# Fitting a nanobody to a bacterial nucleotidyl transferase domain protein

An arginine stands at the end of a strand in the target, a bacterial polymerase nucleotidyl transferase domain-containing protein, with helices and proline-bearing loops making up much of the surrounding site. The binder is a 122-residue nanobody.

Target sequence: MLDLRPKDLTLLHDLIARHLPPAVAVWAYGSRVNGDAHDGSDLDVVLRGPDLQALPTGVASRFREALTDSNLPIFVDVHDWALLPASFHPRILTRYEVVRPGLAEAVAA

Starting binder sequence: ELQLVESGGGLVQAGGSLTVSCAASGRISSIDIMAWSRQAPGKERELVAGINRGDFTKYADTVKGRFTISRDNAKNTLYLQMNSLKPEDTAMYYCAALLAENVVSVKYYLYWGQGTQVTVSG

Computed backbone of the complex, before any changes:
Amino acid sequence: MLDLRPKDLTLLHDLIARHLPPAVAVWAYGSRVNGDAHDGSDLDVVLRGPDLQALPTGVASRFREALTDSNLPIFVDVHDWALLPASFHPRILTRYEVVRPGLAEAVAA
Amino acid sequence: ELQLVESGGGLVQAGGSLTVSCAASGRISSIDIMAWSRQAPGKERELVAGINRGDFTKYADTVKGRFTISRDNAKNTLYLQMNSLKPEDTAMYYCAALLAENVVSVKYYLYWGQGTQVTVSG
């Protein structure tokens, strides 16, 4: 369960649709997924590129910039899956929500 | 409800070019990604190309450099320009759209058209 107000989720989806390539999956994790969030909690997001490779230069930073320039009232902490320490991957895999599937994954399902 | 209608398929000689189109109607404001997939006889369906609302694209390796996905927002129409066609490009080409539903939880729905046949001879 992803703990976000519906209007914030709508804005997040619009930002994803405009700024993230089709191949990139978006997962949420952390307090807003675990049930530990309060109204001011950050939203933790990890971006997962094709074959779990690092995203092209600028993709994550431009997305962060778009989030910062938006009306979202919370901070969204964006990481590239491939650039996280490998020890973080199992922690995310324990509990996450898929905010947007990657196109290949969506088509295969 | 969203409708996707493909057109423009046909028979073409190897080395030739063809453009297929997909007209979208209905709940088009919710579309995140539009895509082309294809299925040849006896083969699994494969993703060919995709495009989001920001014009970021993805292509299958087998079509890179030969195919171009684009869209015309005024006409709500998706295009696939196919150049340097090969017999192995012969397939039914399907338009797809990935829609975000913002009801209570994060949900995405994938809609498909009926397809348009592309046949490459020679």

Every structure and change in binding described here is computed, not measured. Numbering is sequential along each chain, with no antibody scheme. Substitutions are always in the binder, and each round modifies the reference, meaning the best design so far.

## Round 1: Tyr108Ile

What is the expected effect of Tyr108Ile on binding?

Essentially none, so the starting design remains the reference. This CDR3 tyrosine hydrogen-bonds to target His13 and lies against Val99, Arg100 and Pro101, whereas isoleucine keeps only Pro101. The contacts do not explain why so much can be given up at no apparent cost.

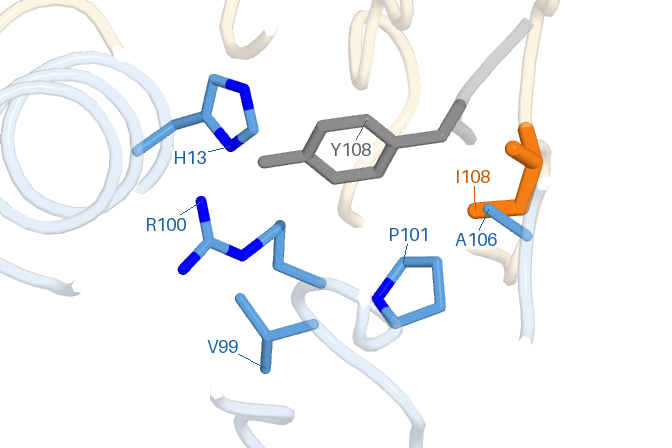
Tyr108Ile, with the old side chain in gray, the new one in orange, and target His13, Val99, Arg100, Pro101 and Ala106 in blue. Here and below, any dashes link polar atoms that lie close in one sampled model; the text follows the consensus of the predictions, so the two can differ.

## Round 2: Asp32Tyr/Ile33Val

Does the Asp32Tyr/Ile33Val variant gain or lose affinity?

It loses a great deal of predicted affinity and is dropped. In CDR1, Asp32 forms a salt bridge with target Arg100, while Ile33 touches target Pro22, Arg100 and Leu103. The variant cannot be placed reliably. A bulky ring at 32, a shorter chain at 33, or both could be responsible.

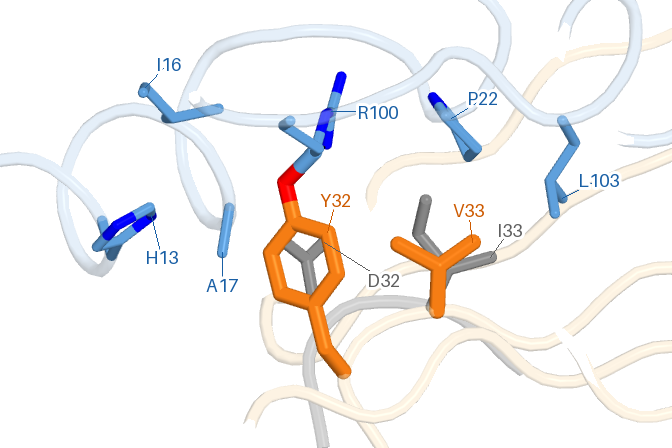
Asp32Tyr/Ile33Val near target Ala17, Pro22, Arg100 and Leu103.

## Round 3: Gly54Gln

Is Gly54Gln a neutral change?

No, it is predicted to be highly detrimental, and the glycine stays. This CDR2 residue only grazes target Ala17 and Arg18, yet glutamine leaves the complex without a dependable model. The loop may need a backbone shape that glycine allows, or may lack room for a side chain.

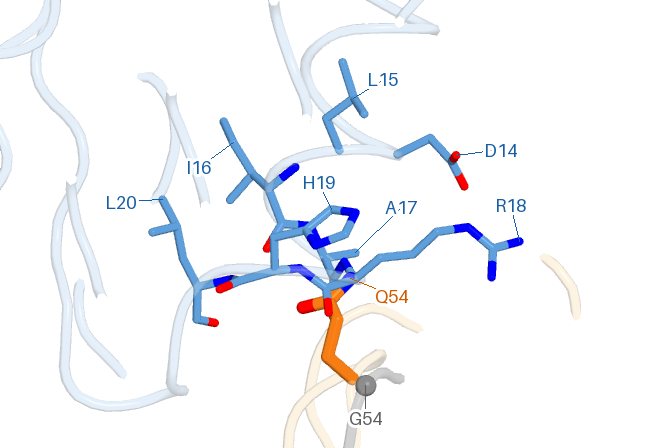
Gly54Gln laid onto the reference's pose, beside target Asp14 through Leu20.

## Round 4: Gly50Ile

Would Gly50Ile make the nanobody bind any differently?

Yes, far more weakly by prediction, so the reference stands. Gly50 of CDR2 sits just within reach of target Pro22 and Leu103. Isoleucine would match these nonpolar neighbors chemically, but no trustworthy binding mode emerges, perhaps because its branched side chain does not fit.

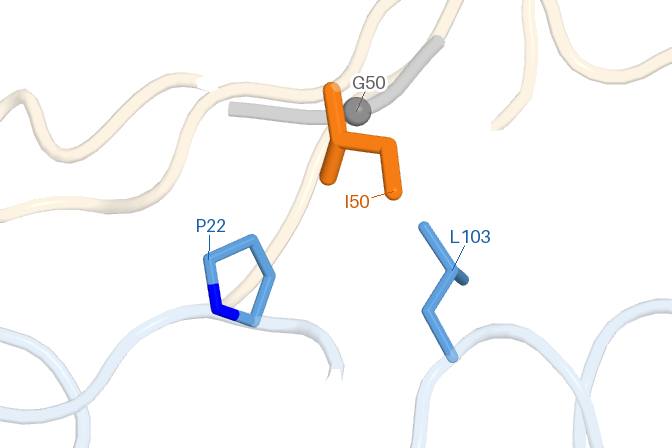
Gly50Ile with target Pro22 and Leu103.

## Round 5: Leu98Asn

If the reference acquires Leu98Asn, which way does binding move?

Sharply downward in the model, and leucine is kept. Leu98 of CDR3 rests against target Ala106, which asparagine hardly reaches. Binder Ile33 and Ala35 also lose target Leu103, and binder Tyr108 loses its hydrogen bond. Despite new contacts from binder Lys58 and Leu110, a polar amide seems to unsettle this hydrophobic patch.

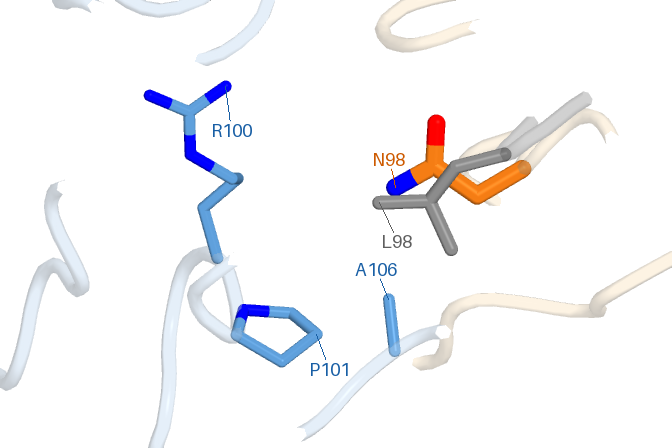
Leu98Asn with target Arg100, Pro101 and Ala106.

## Round 6: Asp32Ile

What should Asp32Ile do to binding?

It is expected to diminish binding greatly and is set aside. Isoleucine cannot replace the salt bridge to target Arg100, and the variant's placement is uncertain. A branched hydrocarbon is probably a poor neighbor for the arginine's charged tip.

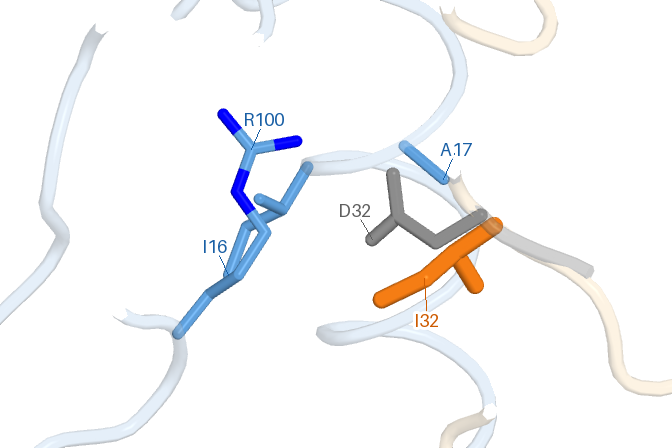
Asp32Ile with target Ile16, Ala17 and Arg100.

## Round 7: Asp32Ser

Is affinity gained or lost with Asp32Ser?

The predicted gain is large, and this variant becomes the reference. Serine hydrogen-bonds to target Arg100, replacing the salt bridge and giving up contact with target Ala17. Binder Leu98 picks up target Pro101, while binder Asn102 loses a hydrogen bond to target Thr10. A small hydroxyl plausibly satisfies the arginine with less crowding, and sheds water more cheaply than a carboxylate.

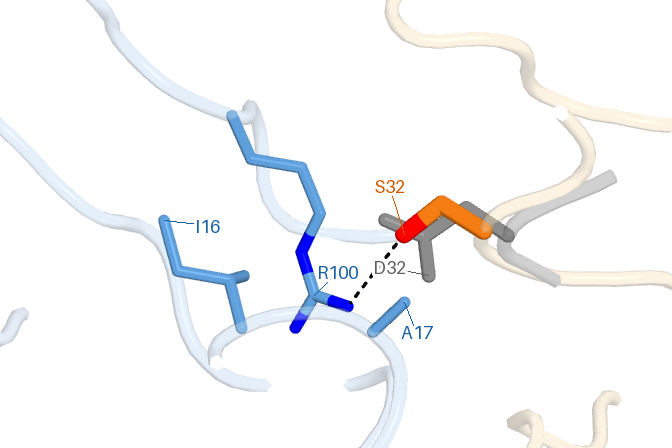
Asp32Ser with target Ile16, Ala17 and Arg100.

## Round 8: Tyr108Leu

Is Tyr108Leu neutral as far as binding goes?

No, it is computed to be very damaging, and tyrosine stays. In this reference the ring leans on target Pro101, while the leucine variant finds no reliable position. The contacts do not show why leucine fares so differently from isoleucine, although the two enter different references.

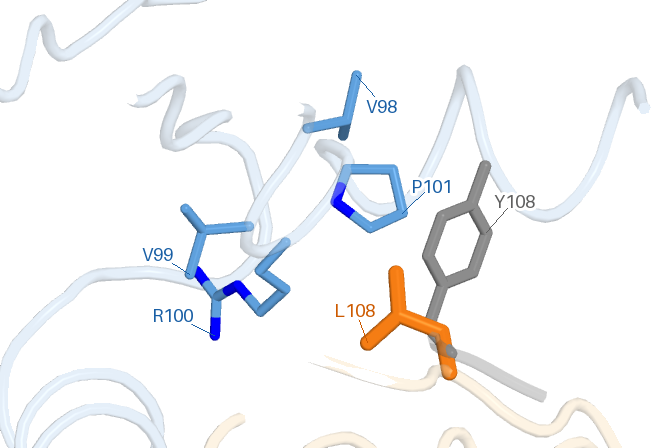
Tyr108Leu laid onto the reference's pose, beside target Val98 through Pro101.

## Round 9: Leu98Tyr

Would a Leu98Tyr variant bind differently from the reference?

Yes, it is predicted to bind much more weakly and is discarded. Leucine touches target Arg100, Pro101 and Ala106. Tyrosine instead lies against target Leu103 and Ala106 and hydrogen-bonds to the backbone of Leu103 and Val107. Binder Lys58 and Asn102 gain contacts too, but Ser32 loses its bond to target Arg100. The disturbance around that arginine may outweigh the additions.

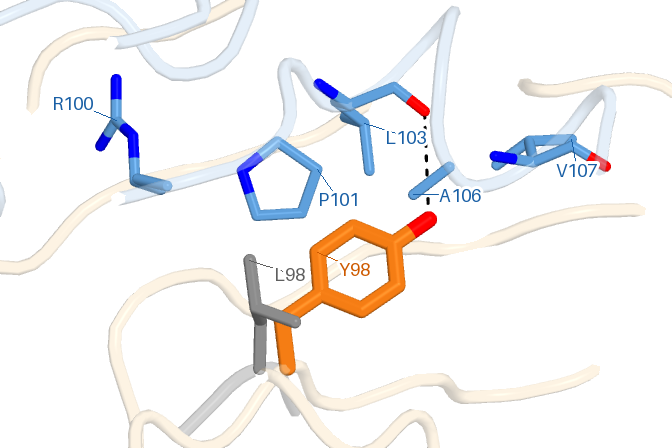
Leu98Tyr with target Arg100, Pro101, Leu103, Ala106 and Val107.

## Round 10: Ala100Leu

Suppose the reference takes on Ala100Leu: where does binding go?

Upward, by prediction, making this the new reference. Both side chains at this CDR3 position meet target His13, but leucine probably covers more of its ring. The loop's contacts also shift: binder Val103 and Val104 gain target Leu9 and Pro6, respectively, as binder Val106 releases target Leu2 and Leu9.

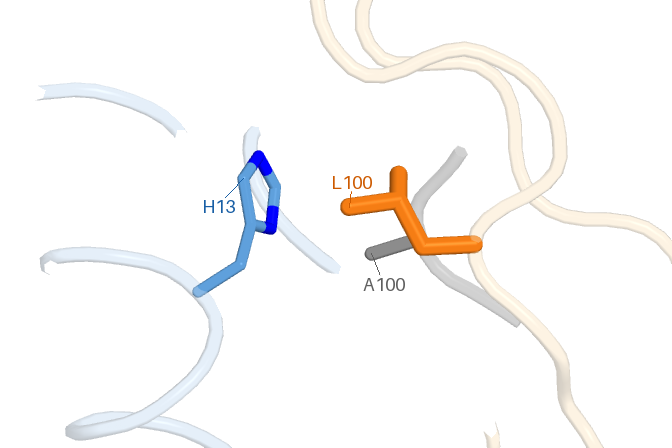
Ala100Leu with target His13.

## Round 11: Arg53Asn/Leu98Lys

What effect is expected from Arg53Asn/Leu98Lys?

Binding is expected to fall steeply, so neither substitution is kept. Arg53 of CDR2 lies against target Ala17 and Arg18, with a backbone hydrogen bond to Ala17, and binder Leu98 touches target Ala106. The variant yields no credible complex. Lysine's charge may suit that nonpolar spot poorly, but the two effects cannot be separated.

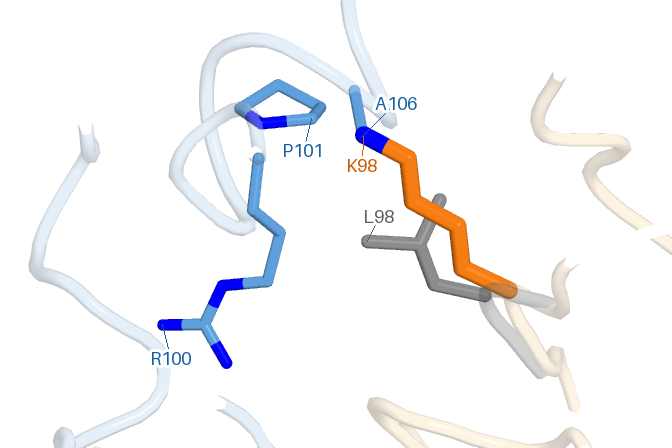
Leu98Lys laid onto the reference's pose, with target Arg100, Pro101 and Ala106.

## Round 12: Phe56Gln/Val106Ser

Does Phe56Gln/Val106Ser raise or lower affinity?

It raises predicted affinity, and both substitutions enter the reference. In CDR2, Gln56 keeps phenylalanine's contacts with target His19 and Pro21 and adds hydrogen bonds to the backbone of His19 and Leu20. In CDR3, Ser106 still touches target Val99 and now hydrogen-bonds to target His13. Each adds polar bonding without losing a packing partner, so either or both may account for the gain.

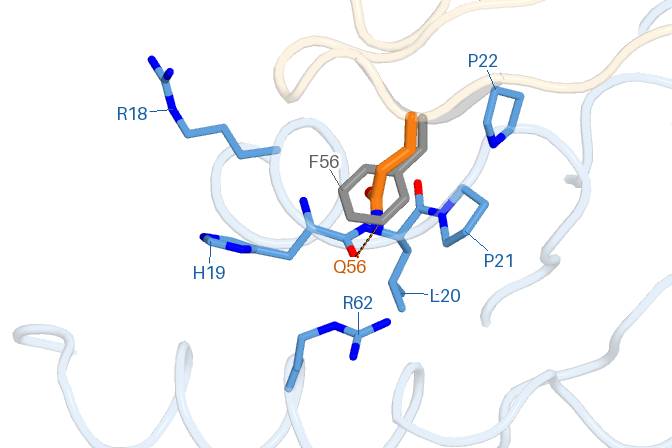
Phe56Gln beside target Arg18 through Pro22.

## Round 13: Tyr108Trp

Can Tyr108Trp be counted as neutral?

No, it is modelled as detrimental, and the reference holds. Tyrosine here hydrogen-bonds to target His13 and touches His13, Arg100 and Pro101. Tryptophan keeps that packing and adds target Val99, but bonds to the Val99 backbone instead of His13. The lost bond is unlikely to be the whole reason, since isoleucine loses it without penalty in round 1.

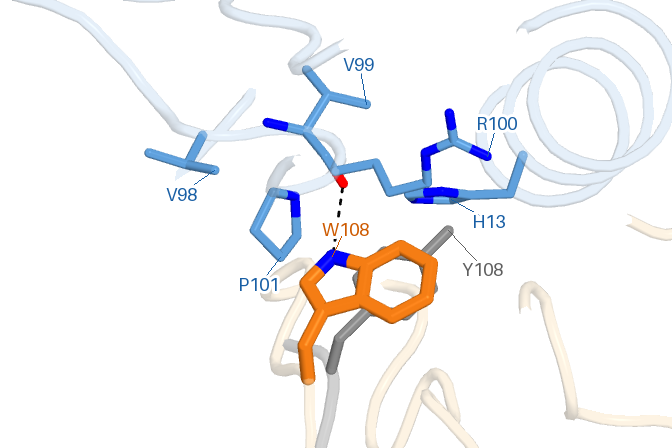
Tyr108Trp with target His13 and Val98 through Pro101.

## Round 14: Tyr109Ser

Would Tyr109Ser alter how the nanobody binds?

No, predicted binding is about the same, and the reference keeps tyrosine. Neither residue at this CDR3 position makes lasting contact with the target, which probably explains why losing the ring matters so little.

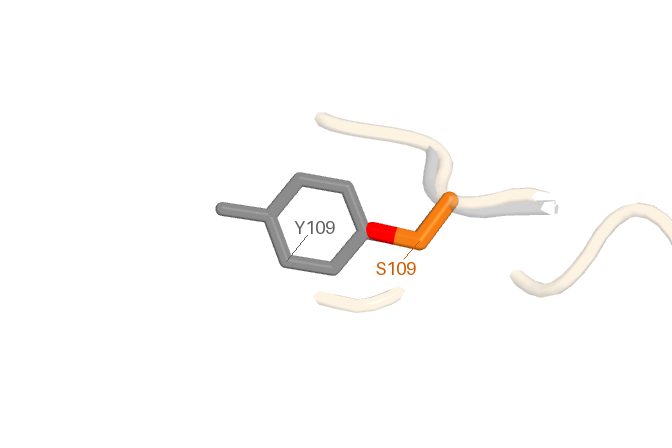
Tyr109Ser, with no target residue close enough to be drawn.

## Round 15: Ser32Glu

In which direction would Ser32Glu move binding?

Downward, the prediction says, so serine stays. Glutamate touches target Ala17 but loses the hydrogen bond to target Arg100 and forms no salt bridge with it. A salt bridge gained between binder Arg53 and target Asp14 does not compensate. Glutamate may be too long to aim its charge at Arg100 of the target.

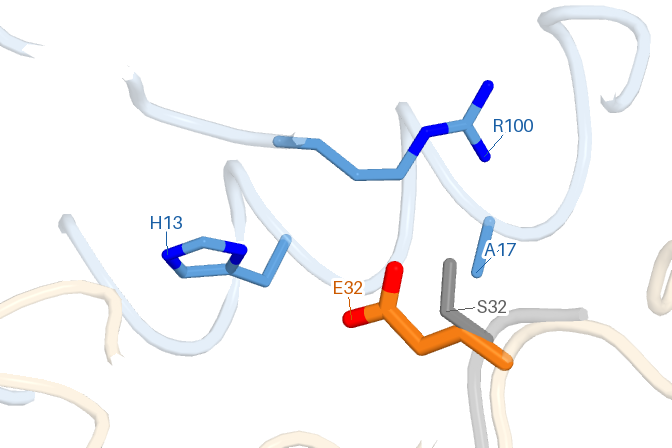
Ser32Glu with target His13, Ala17 and Arg100.

## Round 16: Asn52His/Leu110Phe

How is Asn52His/Leu110Phe expected to affect binding?

It is expected to weaken binding severely and is not kept. Asn52 of CDR2 hydrogen-bonds to the backbone of target Ala17 and Leu20. Histidine merely rests against target Leu20, Pro21 and Pro22, and binder Gln56 loses both its backbone bonds too. In CDR3, Phe110 keeps target Val107 and adds Leu103 and Ala106. The broken hydrogen bonds are a plausible cause, though neither substitution is tested alone.

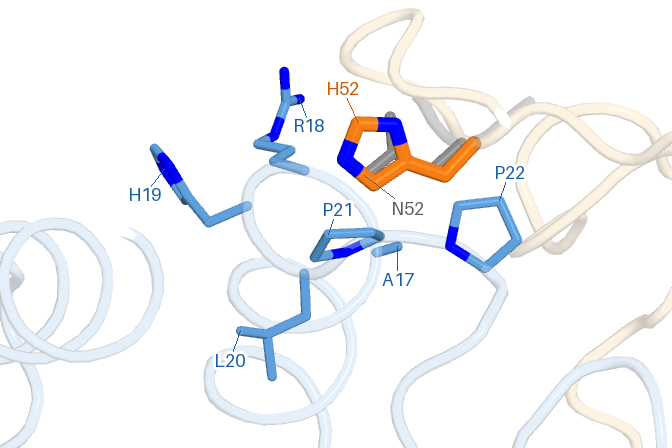
Asn52His beside target Ala17 through Pro22.

## Round 17: Ala35Leu/Leu110Ala

Does the Ala35Leu/Leu110Ala variant gain or lose affinity?

It loses predicted affinity, leaving the reference unchanged. Leu35 of CDR1 keeps target Leu103 and reaches Val107, but binder Ala110 gives up Val107 and only brushes target Ala106. Binder Ser32 also loses its bond to target Arg100. Moving bulk between these positions may seat the nanobody less well, though each substitution's share is unknown.

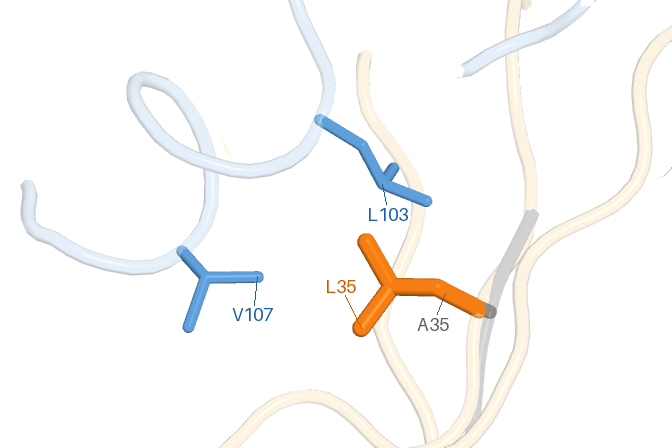
Ala35Leu with target Leu103 and Val107.

## What this target wants from a binder

The best-ranked design carries Asp32Ser/Phe56Gln/Ala100Leu/Val106Ser. It is predicted to bind far better than the start, and its interface is modelled with confidence.

Final binder sequence: ELQLVESGGGLVQAGGSLTVSCAASGRISSISIMAWSRQAPGKERELVAGINRGDQTKYADTVKGRFTISRDNAKNTLYLQMNSLKPEDTAMYYCAALLLENVVSSKYYLYWGQGTQVTVSG

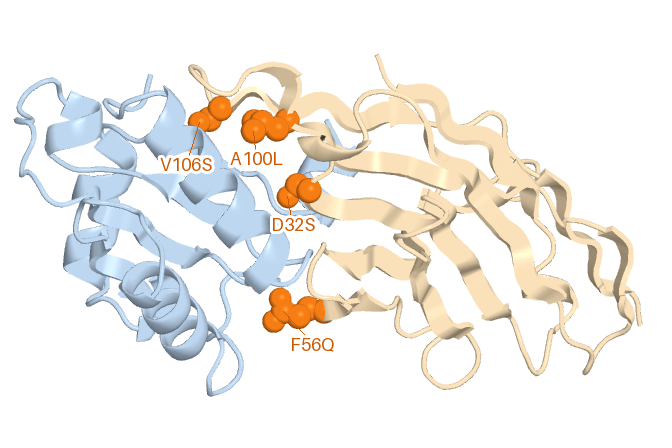
The whole final complex, with the target in pale blue, the binder in pale orange and the side chains that differ from the start as orange spheres.

The predictions favor a small polar residue at binder position 32, facing target Arg100, and leucine over alanine at binder position 100, against target His13. Binder Ser106 and Tyr108 hydrogen-bond to that histidine, while the amides of binder Asn52 and Gln56 engage the target backbone from Ala17 to Leu20. The benefit of Gln56 and Ser106 is shown only as a pair.

The target's hydrophobic patch of Leu103, Ala106 and Val107 is met by nonpolar binder residues: Ile33, Ala35, Leu47, Leu98, Leu110 and Trp112.

Within the binder, the predictions favor keeping Gly50 and Gly54, and avoiding isoleucine or glutamate at 32, asparagine or tyrosine at 98, and leucine or tryptophan at 108. They also argue against adding bulk for extra contacts when it displaces the hydrogen bonds of Ser32, Asn52 or Gln56.